# Side-chain replacements in a minibinder for a PadR family regulator

The target is a PadR family transcriptional regulator from Syntrophomonadaceae.

Target sequence: MDRIQVLIQIGKLGGKDIHYSEVADKIIKSDEYVLKVYEILEKDGYIHRGGLSTGLITEATLTVSGKNFLRNK

Starting binder sequence: SLQQQVQELLQRYQQSEDPEEIRRLEQQLVPLAEQLFTQYNQAKREYNASAGASPAVRAATLSRKEEAKRQAFDLRDAIKERRAALA

Co-folded model of the target and the binder:
Amino acid sequence: MDRIQVLIQIGKLGGKDIHYSEVADKIIKSDEYVLKVYEILEKDGYIHRGGLSTGLITEATLTVSGKNFLRNK
Amino acid sequence: SLQQQVQELLQRYQQSEDPEEIRRLEQQLVPLAEQLFTQYNQAKREYNASAGASPAVRAATLSRKEEAKRQAFDLRDAIKERRAALA
Repeated sequence: MDRIQVLIQIGKLGGKDIHYSEVADKIIKSDEYVLKVYEILEKDGYIHRGGLSTGLITEATLTVSGKNFLRNK
Repeated sequence: SLQQQVQELLQRYQQSEDPEEIRRLEQQLVPLAEQLFTQYNQAKREYNASAGASPAVRAATLSRKEEAKRQAFDLRDAIKERRAALA
């Protein structure tokens, strides 16, 4: 599943403050695709989104649920 | 230049001990970080568009992409580092 690929890559990049473009580069998908997946992963509780300001919500940090999912994968 | 403006503001931001000055400088730096990420996204599109070009063109577009990435992420990381140090 493509969203699992994104979640795995967030973990490989360190799991904290991971910009969606870093993931897009690694999995060879568009920035727009990964940004949309970030929204889904946040709604599912696997990441918390953040950024430099409320207008720059560009980064993902694994939640406990996200870390547990990756451990059990 | 954008880079000179970033460098000047960032140096003051990292060295200031005045909370109001730190806040004002950050309010200027965050939009500049957004601008640097816009430049990085454009450089990525140019590199991706060079897929069928000569090795020299591909190397040049890759170099521009990597430099734009460095500038954008260095500023973002510097802001996050200063925020963490002041928390």

All structures and binding outcomes here are computed predictions, not measurements.

## F73Y

Problem: The binder's Phe73, on helix 3, rests against target His19 and Glu22. What does adding a hydroxyl do?

Solution: Computed binding goes down, so Phe73 stays. Tyr73 hydrogen-bonds to Glu22 but leaves His19, and binder Lys44 loses its salt bridge to target Asp25. The new bond probably cannot repay these losses.

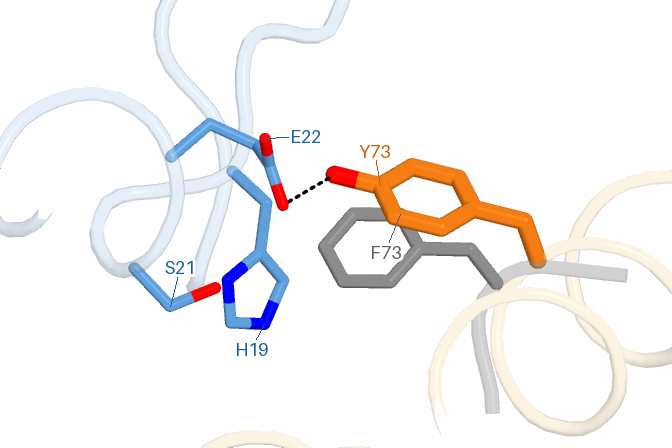
F73Y, with the old side chain gray, the new one orange, and target His19, Ser21 and Glu22 blue. Each close-up shows one of several predicted models, with close polar atoms joined by dashes; the discussion ignores those that don't recur across predictions.

## K80H and E81R

Problem: On helix 3, binder Lys80 forms salt bridges with target Asp17 and Glu59, while its neighbor Glu81 makes no lasting target contact. How do histidine and arginine fare?

Solution: The pair is predicted to stabilize the complex and enters the parent sequence, the best design so far. His80 hydrogen-bonds to Glu59 and lies against target Asp17 and Leu52, while binder Arg76 gains a salt bridge to target Glu22. Arg81 finds no steady partner, making histidine the likelier contributor.

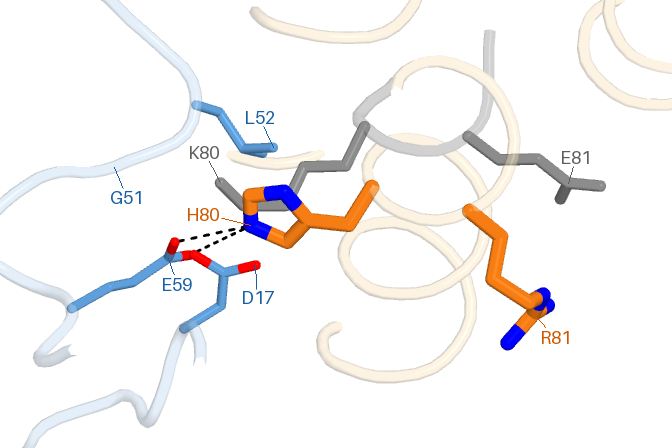
K80H and E81R, with target Asp17, Leu52 and Glu59.

## H80K

Problem: Binder His80 touches target Asp17, Leu52 and Glu59. What if lysine returns while Arg81 remains in the binder?

Solution: Computed binding goes down, and His80 is kept. Lysine recovers both salt bridges but loses Leu52. This variant isolates the benefit of histidine, whose ring probably suits a site mixing acidic and nonpolar groups.

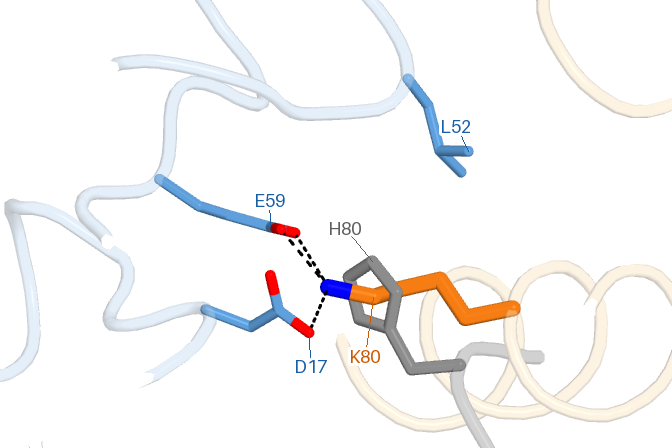
H80K, with target Asp17, Leu52 and Glu59.

## E34K and R76K

Problem: Binder Glu34, on helix 2, hydrogen-bonds to target Ser53. Binder Arg76, on helix 3, bonds to the target's Asp17 backbone, touches Leu52 and pairs with Glu22 and Glu59. What if both become lysine?

Solution: Computed binding holds about level, so the parent sequence stands. Lys34 still bonds to Ser53, and Lys76 retains every partner except Glu22. A serine hydroxyl can donate or accept hydrogen bonds, which may explain its tolerance of either charge.

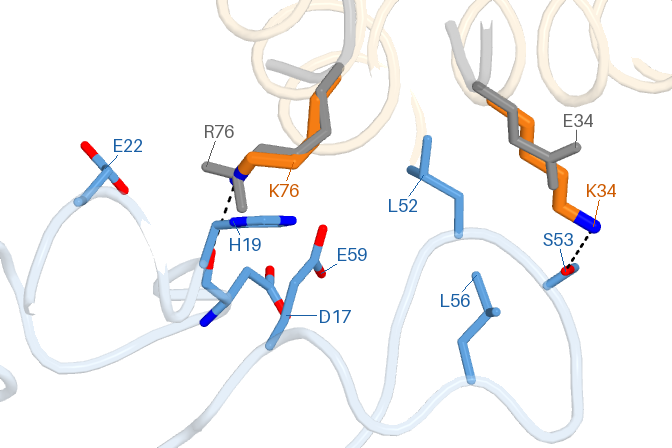
E34K and R76K, with target Asp17, Glu22, Leu52, Ser53 and Glu59.

## F73H and R76E

Problem: Binder Phe73 covers target His19 and Glu22, and binder Arg76 pairs with target Glu22 and Glu59. What follows from histidine and glutamate here?

Solution: The replacements are predicted to destabilize the complex greatly and are dropped. No reliable pose emerges. Glutamate among the target's acids plausibly causes repulsion, though losing the phenyl ring may also matter.

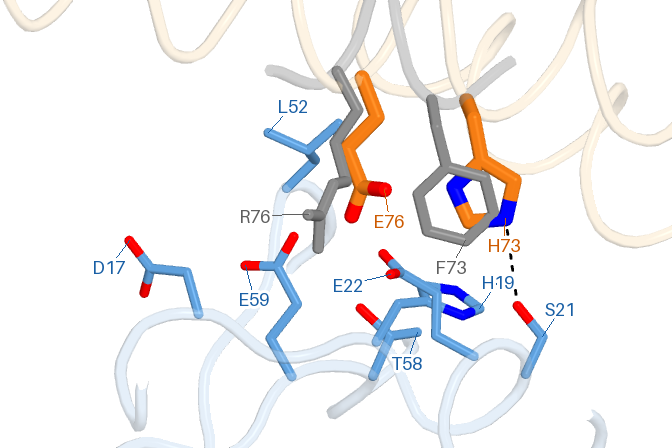
F73H and R76E, with target Asp17, His19, Glu22 and Glu59.

## R83M

Problem: Binder Arg83, on helix 3, lies against target Leu52 and hydrogen-bonds to its backbone. How does nonpolar methionine compare?

Solution: Computed binding goes down sharply, so Arg83 remains. Met83 only grazes Leu52. Binder Arg76 also loses its bridge to target Glu22, and binder His80 its contact with target Asp17. A firm hold on Leu52 may steady this end of the helix.

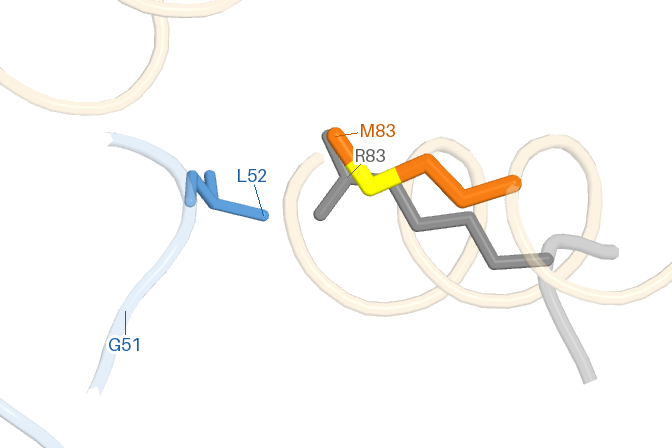
R83M, with target Gly51 and Leu52.

## N41H and R76K

Problem: Binder Asn41, on helix 2, just brushes target Asp31, while binder Arg76 bridges target Glu22 and Glu59. What do histidine and lysine do together?

Solution: Computed binding goes up, and both join the parent sequence. His41 lightly touches target His19, Tyr20 and Asp31, while Lys76 keeps Glu59 but gives up Glu22. These contacts do not clearly explain the gain, and neither replacement is tested alone.

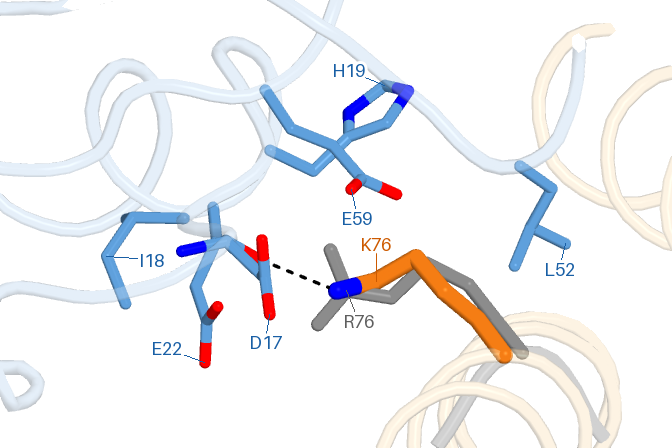
R76K, with target Asp17, Glu22, Leu52 and Glu59.

## K44R

Problem: Binder Lys44, on helix 2, forms salt bridges with target Asp25 and Asp31. Does the kind of positive side chain matter?

Solution: Arginine is predicted to stabilize the complex and is carried forward. Both bridges persist. Binder Tyr40 gains a hydrogen bond to target Ser21, while binder Lys69 loses a bridge to Asp25. The broad guanidinium group may span the aspartates more comfortably.

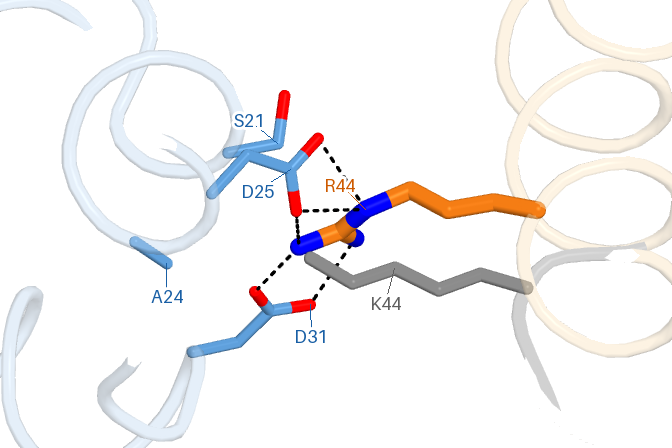
K44R, with target Ser21, Asp25 and Asp31.

## R44Y and R83M

Problem: Binder Arg44 pairs with target Asp25 and Asp31, and binder Arg83 holds target Leu52. What happens with tyrosine and methionine instead?

Solution: Computed binding goes far down, and both arginines stay. The variant cannot be placed with confidence. R83M is already costly alone, and removing the charge facing the aspartates probably adds to the damage.

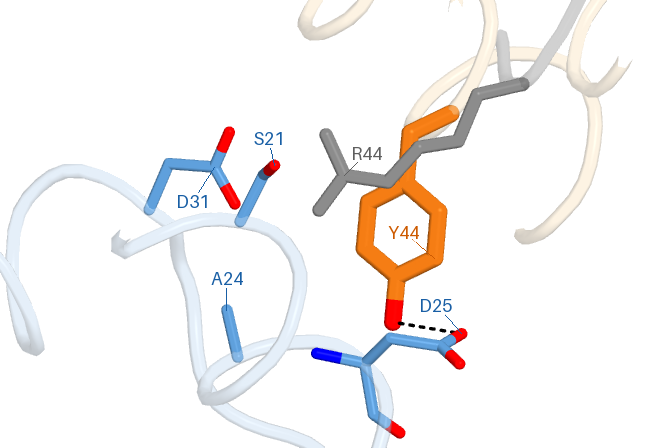
R44Y, with target Ser21, Asp25 and Asp31.

## E34L and F37I

Problem: On helix 2, binder Glu34 bonds to target Ser53, and binder Phe37 leans on target His19. How do branched nonpolar side chains perform?

Solution: They are predicted to destabilize the complex and are not kept. Leu34 meets target Leu52 and Leu56, but Ile37 scarcely reaches His19. The binder shifts, separating its Phe73 from His19 and breaking its Arg44 bridge to target Asp31. The new packing apparently fails to offset this disruption.

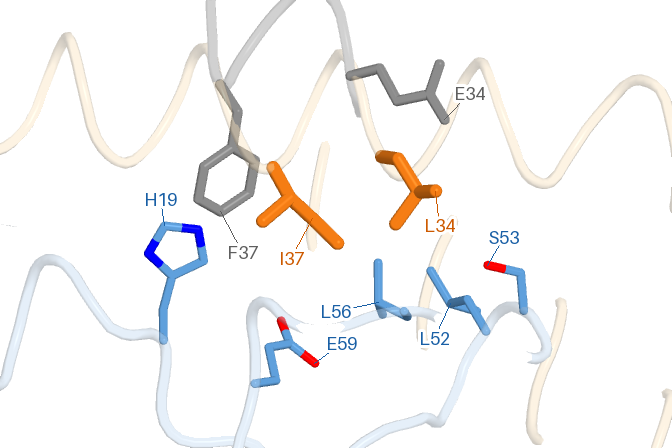
E34L and F37I, with target His19, Leu52, Ser53 and Leu56.

## R44F and H80Q

Problem: Binder Arg44 bridges target Asp25 and Asp31, while binder His80 contacts target Asp17, Leu52 and Glu59. What do phenylalanine and glutamine bring?

Solution: Computed binding goes down steeply, leaving the parent sequence unchanged. There is no trustworthy pose to inspect. Phenylalanine cannot form salt bridges and glutamine lacks a ring, so either could contribute.

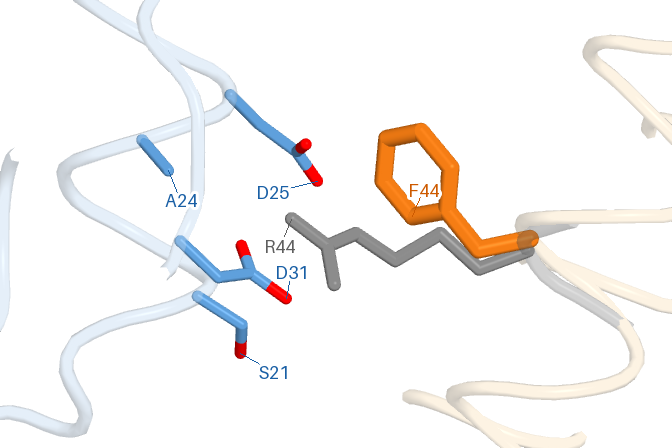
R44F laid onto the earlier design's pose, with target Asp25 and Asp31.

## H41Y and H80M

Problem: Binder His41 now rests on target Tyr20, and binder His80 hydrogen-bonds to target Glu59 beside Asp17 and Leu52. What if they become tyrosine and methionine?

Solution: The variant is predicted to destabilize the complex severely and is set aside. Tyr41 hydrogen-bonds to target His19 and Tyr20, but Met80 keeps only Leu52, and binder Lys76 loses its bond to the Asp17 backbone. The polar losses on helix 3 may outweigh the gains.

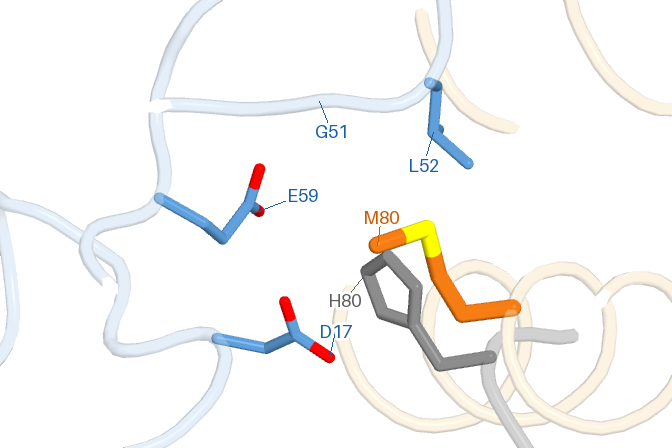
H80M, with target Asp17, Leu52 and Glu59.

## H41L and R83W

Problem: Binder His41 touches target Tyr20, and binder Arg83 both packs against and bonds to target Leu52. How do leucine and tryptophan compare?

Solution: Computed binding hardly moves, and the parent sequence is retained. Leu41 makes only glancing contacts. Trp83 lacks the backbone bond but stays against Leu52, suggesting that packing can suffice there, although the replacements could be offsetting each other.

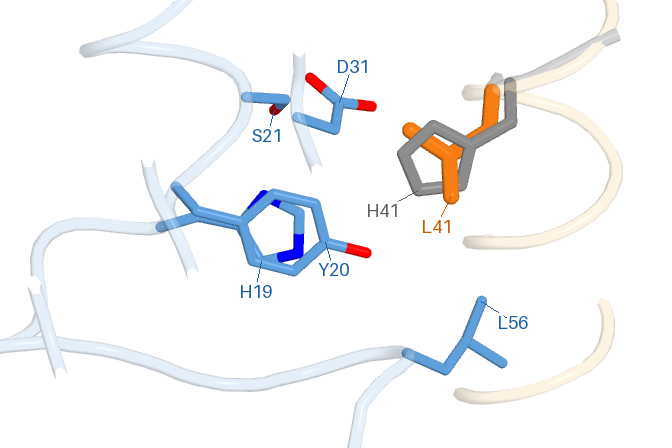
H41L, with target His19, Tyr20, Ser21, Asp31 and Leu56.

## E34K and I79A

Problem: Binder Glu34 bonds to target Ser53, and binder Ile79, on helix 3, sits against target Leu52. What is the effect of lysine and alanine?

Solution: Computed binding goes down by a wide margin, and neither is adopted. The pose is uncertain. Since E34K is tolerated alongside R76K, suspicion falls on alanine, which is probably too short to cover Leu52.

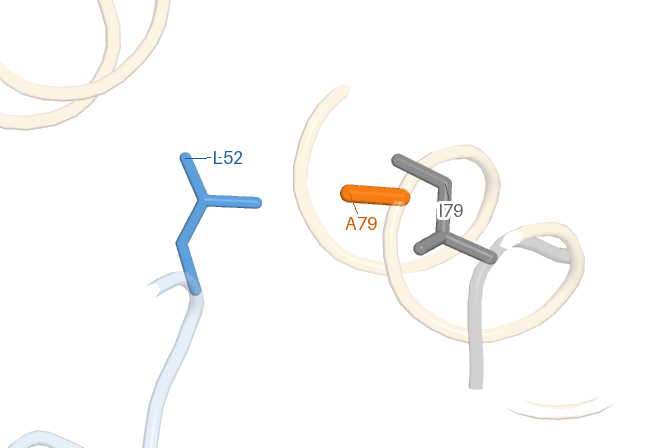
I79A, with target Leu52.

## Y40F

Problem: Binder Tyr40, on helix 2, touches and hydrogen-bonds to target Ser21. What does removing its hydroxyl do?

Solution: This replacement is predicted to destabilize the complex, so Tyr40 stays. Phe40 only skims target Ser21 and Asp25. The hydroxyl likely ties the ring to this polar patch.

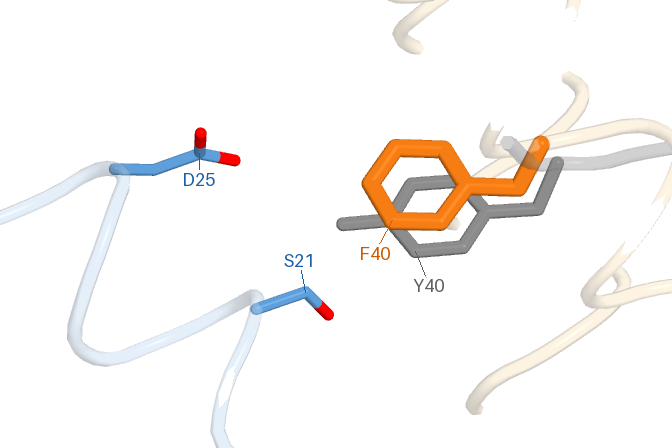
Y40F, with target Ser21 and Asp25.

## K76R and R83Y

Problem: Binder Lys76 engages target Asp17, Leu52 and Glu59, and binder Arg83 also holds Leu52. Where do arginine and tyrosine lead?

Solution: Computed binding goes down heavily, and the variant is discarded. Arg76 reproduces lysine's contacts, but Tyr83 has no lasting partner, and binder Glu34 loses its bond to target Ser53. As with methionine, letting go of Leu52 at position 83 is the likelier cause.

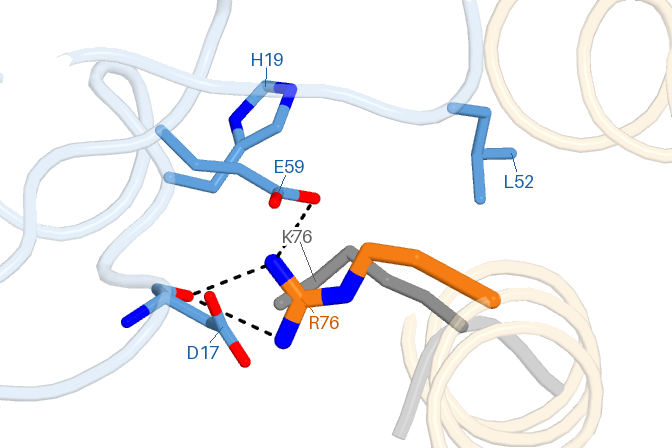
K76R, with target Asp17, His19, Leu52 and Glu59.

## What this target wants from a binder

The best design carries N41H, K44R, R76K, K80H and E81R. Its computed binding is far above that of the start, and its interface is modelled with confidence.

Final sequence: SLQQQVQELLQRYQQSEDPEEIRRLEQQLVPLAEQLFTQYHQARREYNASAGASPAVRAATLSRKEEAKRQAFDLKDAIHRRRAALA

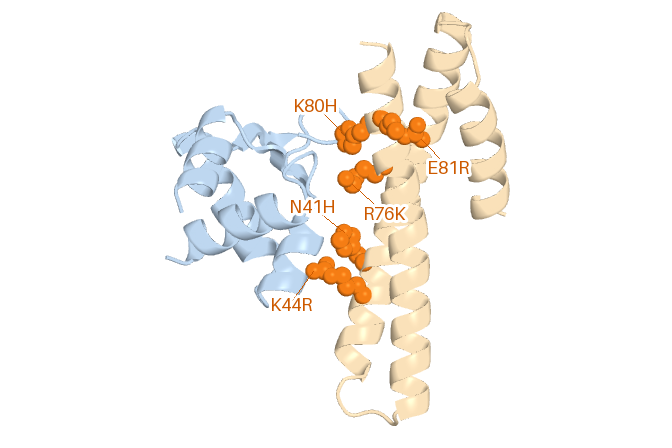
The final complex, with the target pale blue, the binder pale orange and the side chains that differ from the start as orange spheres.

On binder helix 2, the predictions favor Arg44 between target Asp25 and Asp31, and a Tyr40 hydroxyl for target Ser21. Binder Phe37 and, from helix 3, Phe73 supply aromatic packing against target His19. Binder positions 34 and 41 seem more tolerant, though they change only in paired replacements.

On helix 3, the predictions favor lysine or arginine at 76 and histidine at 80, facing target Asp17 and Glu59. Target Leu52 appears to need nonpolar bulk from binder Ile79 and sustained contact from position 83, through arginine or perhaps tryptophan.

Single replacements argue against binder Phe40, Tyr73, Lys80 and Met83. Paired ones warn, less directly, against uncharged rings at 44, an acid at 76, tyrosine at 83, methionine or glutamine at 80, and smaller side chains at 37 or 79.